Interviewer: The target is a DUF4160 domain-containing protein from Cyanophyceae: MATVLRIDGYIVRIWSNDHLPCHVHIFKDNGECVINLVGENGNPELREFYGMKRKEVAKAIRIVYEHQKQLIAEWNQIHGE

The starting antibody Fv, numbered sequentially along its heavy (H:) and light (L:) chains, is: VH: QVQLVQSGAEVKKPGSSVKVSCKASGGTDELAVDSWVRQAPGQGLEWMGWILPSFGTANYAQKFQGRVIITADESSNTAYMELNSLKSEDTAVYYCAKEPELLENVKSADIDDAFDIWGQGTMVTVSS VL: DIVLTQTPLSLPVSLGDQASISCRSSQSLLNSNGNNDLHWYLQKPGQSPKLLIYKGSNRFSGVPDRFSGSGSGTDFTLKISRVEAEDLGVYFCSQDLRGSPITFGAGTKLELK

Here is the predicted structure of the unmutated complex.
């Protein structure tokens, strides 16, 4: 598991042994959500979440959207292209 | 100054469905509706679910999971709550509600999750 | 689900009285940021609920200072220092603690004797 981004108290991580589709795990305090990466300009897809309020989930999705190019590159580097 | 205006009262038969609308107006926000809450006659308040309109994501109370669908149409600034397989126990006033606007310079620790604006309510009566 | 127990369920008062309403939570509402995720609403007859107090003790914009919220963890109190006619109605506490569905207390009806 690799931390690939830290911003505003959110921690974005990629598991080294995880499966497609391309996705990230986003943590805030004891909460987590899993967000699928769709493409540089696509809308990320919330797959599931736990222990987060509505606005925290919204901010997590926005962080992923704003950094999606970087996160896709990090995924490809970790899992091979 | 956001206002939430809901569709009119409805009378439904058991087993049917109802779809209540909630239009946000008077503000500069995109879509302001965040949650749906109901109140049976003479009873307390019961949260049904919330929505993230920009992402199409909804979260429902377990009691309503499988029967409720909450959606939004950003182009019309309108949210919808659809309740299926209606029973007499679903007779209630249904409210849409919103949380306070999140200011850009507000730290995440200052996020407020209370409902500051409510629609006027929509009475749904389920009777045979 | 987190259960909120309000007492009393009915509170008869005279105008000018001090009123006190209790909300007890089945779990601590103190979040990891040190805030209590407990809010108070007033529903006047024939109206929608209106927010009074958020995060235990913060008055919402436009709420008179005769309203105050206190408490932490599991025990919370709403006080009205001098009841006015516009304060009559049903008071609800509500919680939105992370990881739990939003729930409401059963309500406390503030009414004239």
């Amino acid at each position: 598991m690799a931390t690939v981004l830290r911003i505003d108290g959110y921690i974005v991580r990629i598991w080294s042994n995880d499966h497609l589709p391309c996705h990230v795990h986003i943590f805030k305090d004891n909460g987590e959500c899993v967000i699928n990466l769709v493409g540089e300009n696509g809308n990320p897809e919330l797959r599931e979440f736990y222990g987060m309020k509505r606005k925290e989930v919204a901010k997590a999705i926005r962080i992923v959207y704003e950094h999606q190019k970087q996160l896709i590159a990090e995924w490809n580097q970790i899992h091979g292209e | 100054q956001v206002q939430l205006v809901q569709s009119g009262a409805e009378v439904k038969k058991p087993g049917s469905s109802v779809k209540v609308s909630c239009k946000a107006s008077g503000g500069t926000d995109e879509l302001a509706v965040d949650s749906w809450v109901r109140q049976a006659p003479g009873q307390g308040l019961e949260w049904m679910g919330w929505i993230l309109p920009s992402f199409g994501t909804a979260n429902y109370a377990q009691k309503f999971q499988g029967r409720v669908i909450i959606t939004a149409d950003e182009s019309s600034n309108t949210a919808y709550m659809e309740l299926n397989s209606l029973k007499s126990e679903d007779t209630a006033v249904y409210y849409c509600a919103k949380e306070p606007e999140l200011l850009e310079n507000v730290k995440s620790a200052d996020i407020d999750d209370a409902f500051d604006i409510w629609g006027q309510g929509t009475m749904v009566t389920v009777s045979s | 689900d987190i259960v909120l127990t309000q007492t009393p369920l009915s509170l008869p008062v005279s105008l000018g009285d001090q009123a006190s309403i209790s909300c007890r939570s089945s779990q601590s509402l103190l979040n990891s940021n040190g805030n209590n995720d407990l809010h108070w609403y007033l529903q006047k007859p024939g109206q929608s609920p209106k927010l009074l107090i958020y995060k235990g003790s913060n008055r919402f914009s436009g709420v008179p200072d005769r309203f105050s919220g206190s408490g932490s963890g599991t025990d919370f109190t709403l006080k009205i220092s001098r009841v006015e006619a516009e304060d009559l109605g049903v008071y609800f506490c509500s919680q939105d603690l992370r990881g739990s569905p939003i729930t409401f207390g059963a309500g406390t009806k503030l009414e004239l004797k």

Designer: All structures and outcomes here are computed predictions, not measurements.

Interviewer: What does leucine in place of H:Ile111, in CDR-H3, do?

Designer: It is predicted to be harmless. Neither side chain makes steady contact with the target. The starting design remains the template, the best so far, on which each step builds.

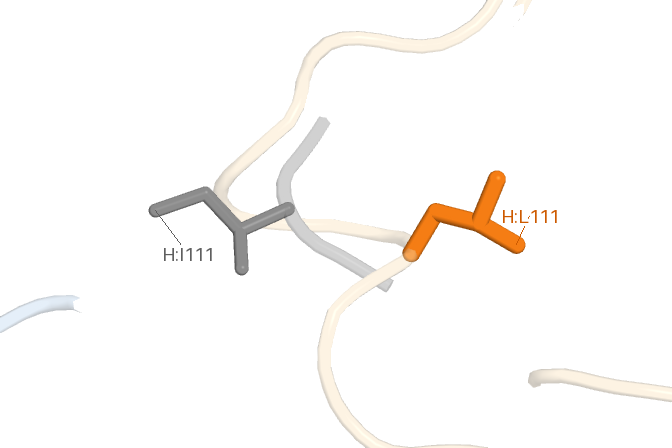
Leucine in place of H:Ile111, with the old side chain gray and overlaid on the new pose, the new one orange, and no target residue (blue in other close-ups) near enough to draw. Here and below, any dashes link polar atoms that lie close in one sampled model; the description keeps to bonds found in a majority of the models.

Interviewer: And aspartate in place of L:Asn31, in CDR-L1?

Designer: Predicted affinity is about the same. Asparagine has no steady partner, and aspartate only grazes target Lys53, forming no salt bridge. The template stays.

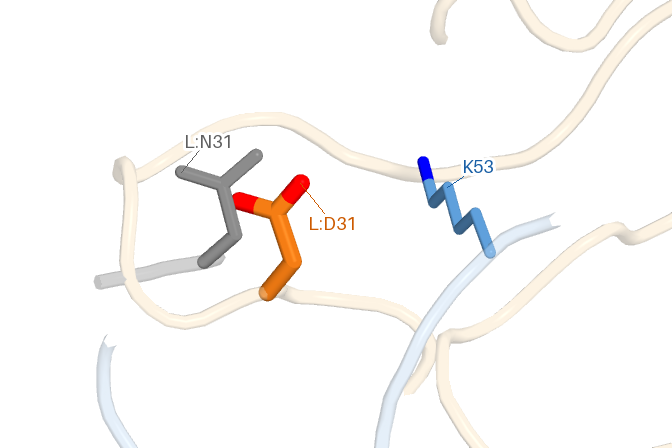
Aspartate in place of L:Asn31, with target Lys53.

Interviewer: What about methionine in place of L:Gly99, in CDR-L3?

Designer: It is expected to hurt, and is dropped. Glycine just brushes target Gly51, while methionine rests against target Tyr50 and Gly51. However, H:Phe55 loses target Ala58, so the bulk may shift the fit elsewhere.

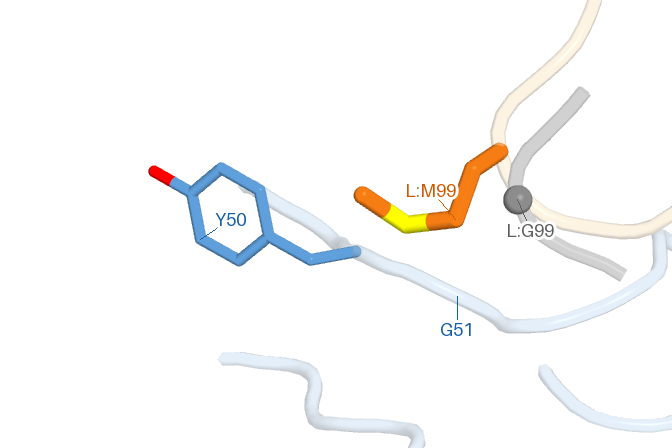
Methionine in place of L:Gly99, with target Tyr50 and Gly51.

Interviewer: Asparagine in place of H:Ile111?

Designer: The modelled interface is no better or worse, so the template stands. Like isoleucine and leucine, asparagine finds no lasting contact, which probably explains the tolerance.

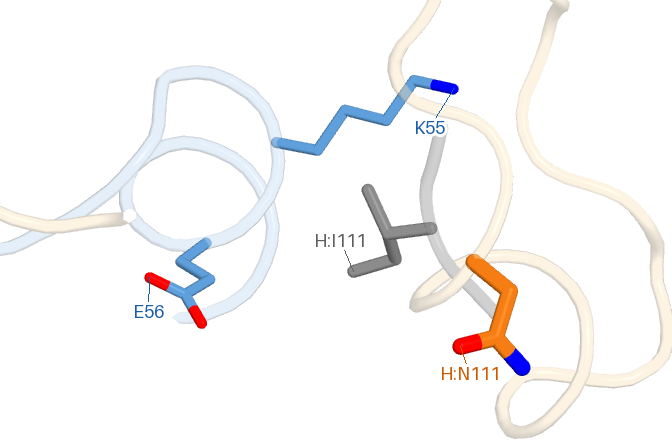
Asparagine in place of H:Ile111, with target Lys55 and Glu56.

Interviewer: The next step pairs aspartate in place of H:Leu102, in CDR-H3, with proline in place of L:Arg98, in CDR-L3.

Designer: Predicted affinity is higher, and both enter the template. Leucine hardly reaches target Lys55, whereas aspartate forms a salt bridge with it. Proline gives up arginine's hydrogen bond to the target Gly51 backbone and its salt bridge with target Glu56, and sits against target Met52 and Lys53. Adding an acid and removing a base plausibly suits this lysine-rich patch, but neither substitution can be credited alone.

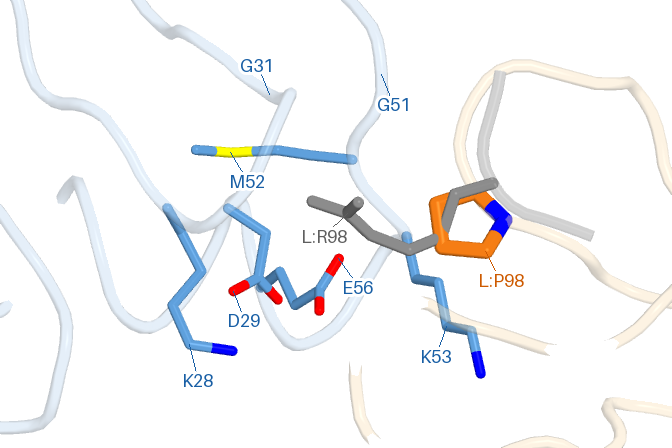
Proline in place of L:Arg98, with target residues including Gly51, Met52, Lys53 and Glu56.

Interviewer: How about phenylalanine in place of both H:Leu52, in CDR-H2, and L:Gly99?

Designer: The modelled interface deteriorates sharply, and neither is kept. Leucine lies against target Arg54, Val57 and Ala58, on a helix; the ring adds target Leu46 and Ile61. L:Phe99 meets target Tyr50 and Gly51, as methionine does. Either ring might be too bulky, and this step cannot separate them.

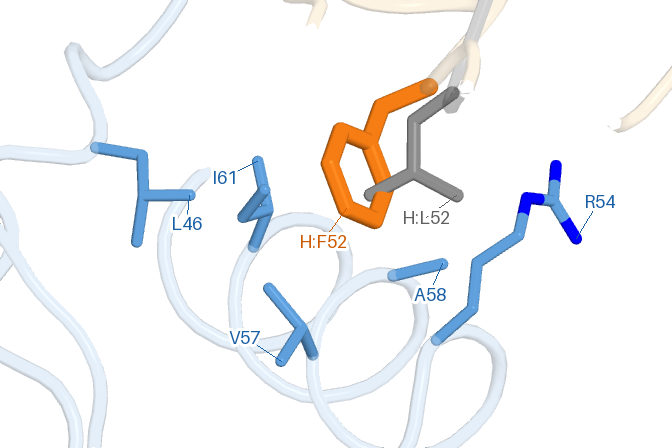
Phenylalanine in place of H:Leu52, with target Leu46, Arg54, Val57, Ala58 and Ile61.

Interviewer: Glycine in place of H:Pro53, next door?

Designer: That is predicted to be very harmful, so proline stays. Only a faint contact with target Arg54 disappears, too little to explain the result. Proline's rigidity may hold CDR-H2 in a shape that flexible glycine cannot maintain.

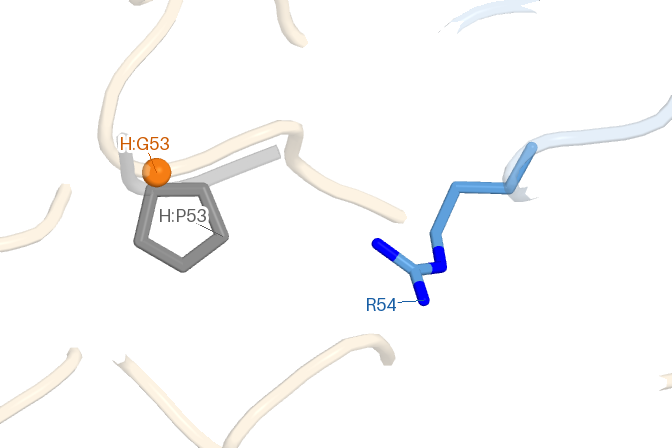
Glycine in place of H:Pro53, with target Arg54.

Interviewer: What of arginine in place of H:Trp50, in CDR-H2, with tyrosine in place of H:Glu99, in CDR-H3?

Designer: This variant is far less likely to bind, by the model, and is discarded. It cannot be placed reliably on the target, so its contacts are unknown. In the template, tryptophan lies against target Phe49 and Arg54, while glutamate pairs with Arg54's charge and touches target Lys55. Together the substitutions remove an aromatic face and an acid and add a positive charge, probably a poor match for Arg54.

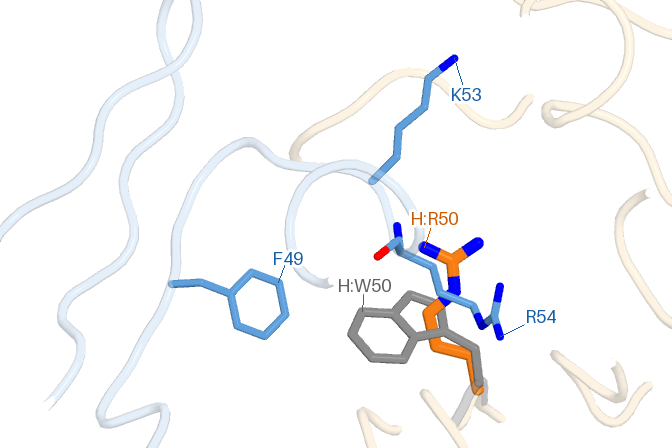
Arginine in place of H:Trp50, overlaid on the template's pose, with target Phe49, Lys53 and Arg54.

Interviewer: And aspartate in place of L:Gly99?

Designer: It is predicted to be helpful, and joins the template. Where glycine skims target Gly51 and Met52, aspartate leans on target Tyr50 and hydrogen-bonds to the Gly51 backbone. H:Phe55 gains target Tyr65, though L:Pro98 loses Met52. Methionine and phenylalanine also reach Tyr50, so the advantage seems to lie in a short side chain that can bond to the backbone.

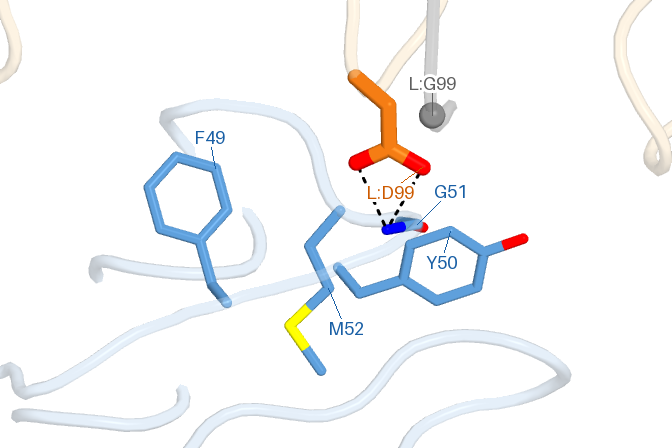
Aspartate in place of L:Gly99, with target Phe49, Tyr50, Gly51 and Met52.

Interviewer: Lysine in place of L:Asn33, in CDR-L1?

Designer: It is expected neither to help nor to hurt, and is left out. Asparagine has no regular contact. Lysine forms a salt bridge with target Glu56 but also approaches target Lys28, so attraction and repulsion may cancel.

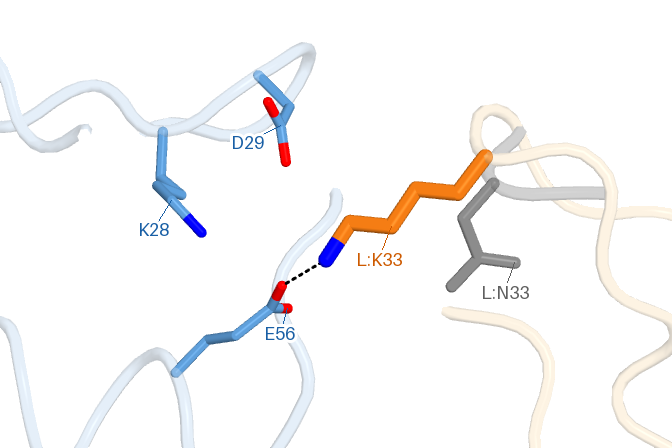
Lysine in place of L:Asn33, with target Lys28, Asp29 and Glu56.

Interviewer: What happens with valine in place of H:Pro100, in CDR-H3?

Designer: Predicted affinity holds level, and the template keeps proline. Both residues hydrogen-bond to target Lys55 through their backbone, which likely explains the tolerance. Meanwhile, H:Glu99 settles against target Arg54, H:Asp112 loses target Lys55, and L:Lys55 nears the like-charged target Lys53.

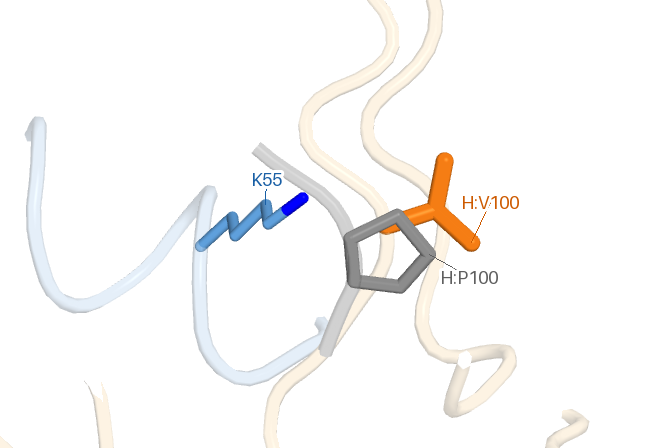
Valine in place of H:Pro100, with target Lys55.

Interviewer: Take glutamine in place of H:Asp112, in CDR-H3, with arginine in place of L:Asn31.

Designer: The pair is predicted to be harmful, and is set aside. Glutamine keeps aspartate's contact with target Lys55 but lacks its charge. Arginine presses a positive charge against target Lys53, which asparagine now only brushes, and H:Phe55 loses target Tyr65. Both substitutions make the binder more positive beside lysines, so either could be responsible.

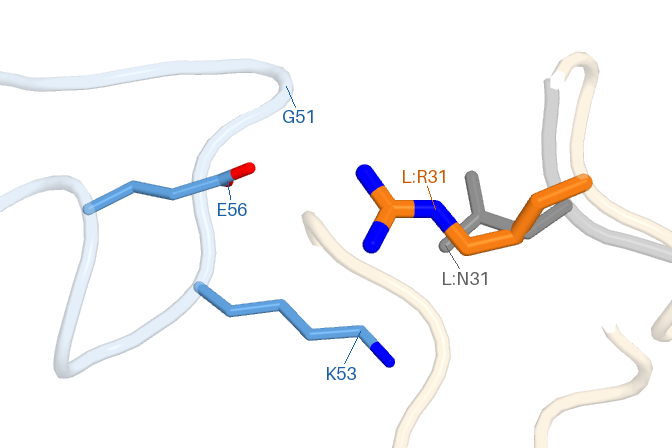
Arginine in place of L:Asn31, with target Gly51, Lys53 and Glu56.

Interviewer: What about phenylalanine in place of H:Leu52 on its own?

Designer: Predicted affinity is much lower, so the template is unchanged. The ring retains target Arg54 and Val57, loses Ala58, and spreads to Leu46, Phe49 and Ile61. This substitution alone is enough for a large loss, suggesting that the wider reach reflects crowding.

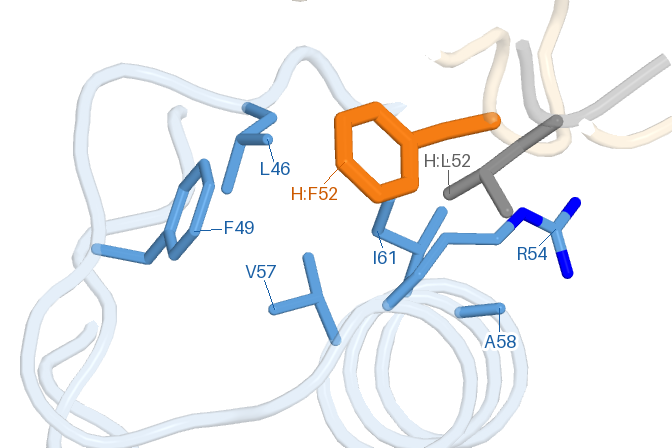
Phenylalanine in place of H:Leu52, with target Leu46, Phe49, Arg54, Val57, Ala58 and Ile61.

Interviewer: And isoleucine in place of H:Leu52?

Designer: The modelled interface improves, and the template takes isoleucine. It keeps target Val57 and Ala58 but lets go of Arg54, while H:Phe55 gains target Asn43 and H:Thr57 gains target Ile61. Isoleucine is leucine's size but branches nearer the backbone, which may let the loop sit more snugly on the helix.

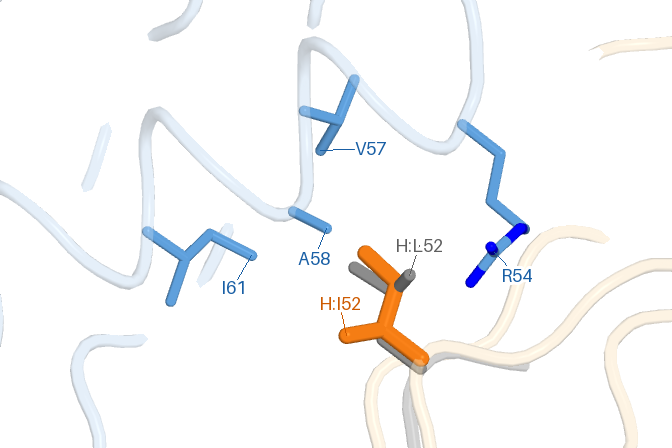
Isoleucine in place of H:Leu52, with target Arg54, Val57, Ala58 and Ile61.

Interviewer: Then tyrosine in place of H:Ile52, with glutamate in place of L:Pro98?

Designer: That is expected to hurt badly, and neither carries forward. No dependable pose emerges. The template's isoleucine fits against target Val57 and Ala58, and its proline against target Gly51 and Lys53. Tyrosine may crowd the helix as phenylalanine seems to, but glutamate's share is unknown.

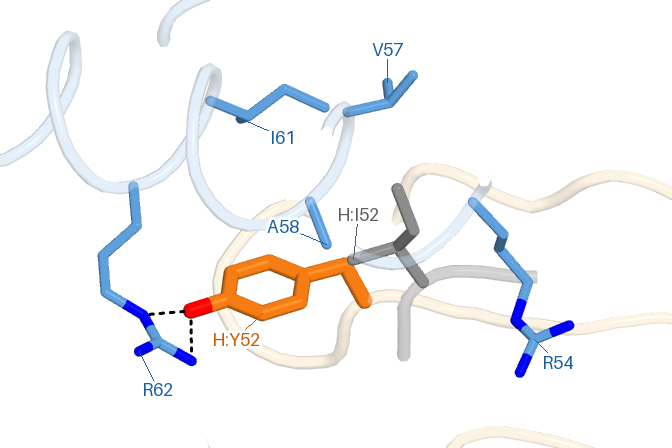
Tyrosine in place of H:Ile52, with target Arg54, Val57, Ala58, Ile61 and Arg62.

Interviewer: How does tryptophan in place of H:Phe55, in CDR-H2, fare with glycine in place of L:Ser32, in CDR-L1?

Designer: The variant is less likely to bind, by the model, so the template stays. Phenylalanine spans target Asn43, Pro44, Ile61, Arg62 and Tyr65. Tryptophan loses Asn43 and Pro44, and H:Thr57 loses Ile61. Serine and glycine both merely graze target Asn30, so the larger ring is the likelier cause, though it is not isolated.

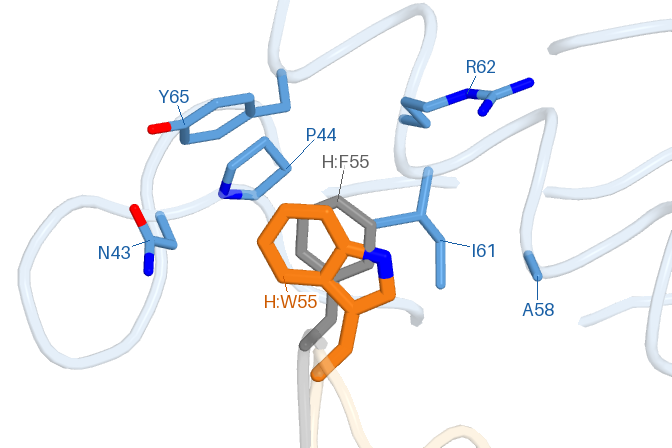
Tryptophan in place of H:Phe55, with target Asn43, Pro44, Ala58, Ile61, Arg62 and Tyr65.

Interviewer: And isoleucine in place of H:Phe55, with glycine in place of L:Asp99?

Designer: Predicted affinity is far lower, and both are dropped. Isoleucine keeps target Asn43, Ile61 and Arg62 and adds a backbone hydrogen bond to Asn43, but loses Pro44 and Tyr65. Glycine undoes the earlier gain, surrendering the hydrogen bond to target Gly51 and the contact with Tyr50. The pose also seems to shift: target Arg54 loses its salt bridge with H:Asp34 and its hydrogen bond to the H:Ile51 backbone, and H:Glu30 nears the like-charged target Glu66. Both substitutions may contribute.

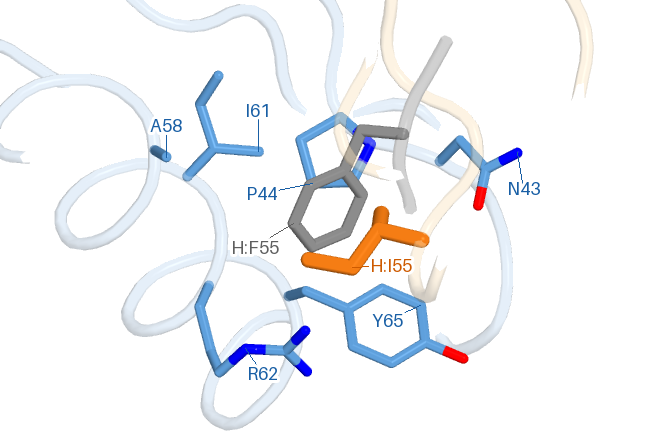
Isoleucine in place of H:Phe55, with target Asn43, Pro44, Ala58, Ile61, Arg62 and Tyr65.

Interviewer: Which design comes out best?

Designer: The one carrying H:Ile52, H:Asp102, L:Pro98 and L:Asp99. Its interface is confidently modelled, and its predicted affinity is far higher than at the start: VH: QVQLVQSGAEVKKPGSSVKVSCKASGGTDELAVDSWVRQAPGQGLEWMGWIIPSFGTANYAQKFQGRVIITADESSNTAYMELNSLKSEDTAVYYCAKEPEDLENVKSADIDDAFDIWGQGTMVTVSS VL: DIVLTQTPLSLPVSLGDQASISCRSSQSLLNSNGNNDLHWYLQKPGQSPKLLIYKGSNRFSGVPDRFSGSGSGTDFTLKISRVEAEDLGVYFCSQDLPDSPITFGAGTKLELK

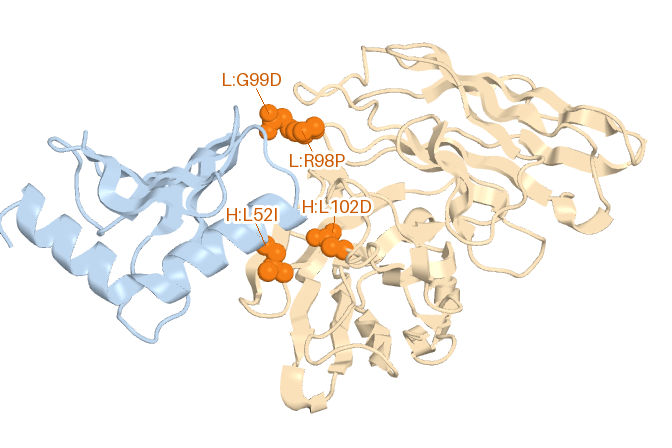
The whole final complex, with the target pale blue, the binder pale orange and side chains that differ from the start as orange spheres.

Interviewer: What does this target want from a binder?

Designer: The predictions favor acids around its basic stretch: H:Asp113, L:Asp37 and L:Asp96 for target Lys53, H:Asp34 and H:Glu99 for target Arg54, and H:Asp102 and H:Asp112 for target Lys55. The backbones of H:Ile51 and H:Pro100 add hydrogen bonds. At the target's Tyr50 and Gly51, they favor short, polar L:Asp99, with L:Pro98 beside it.

In CDR-H2 they favor closely fitted hydrophobic residues: H:Trp50 on target Phe49 and Arg54, compact H:Ile52 on target Val57 and Ala58, rigid H:Pro53, and H:Phe55 reaching from target Pro44 to Tyr65.

They disfavor aromatics at H:52, glycine at H:53 and bulky hydrophobic residues at L:99. Paired substitutions also caution against resizing H:Phe55 or adding positive charge near the basic stretch. Throughout, the predictions favor matching shape and charge over simply touching more of the target.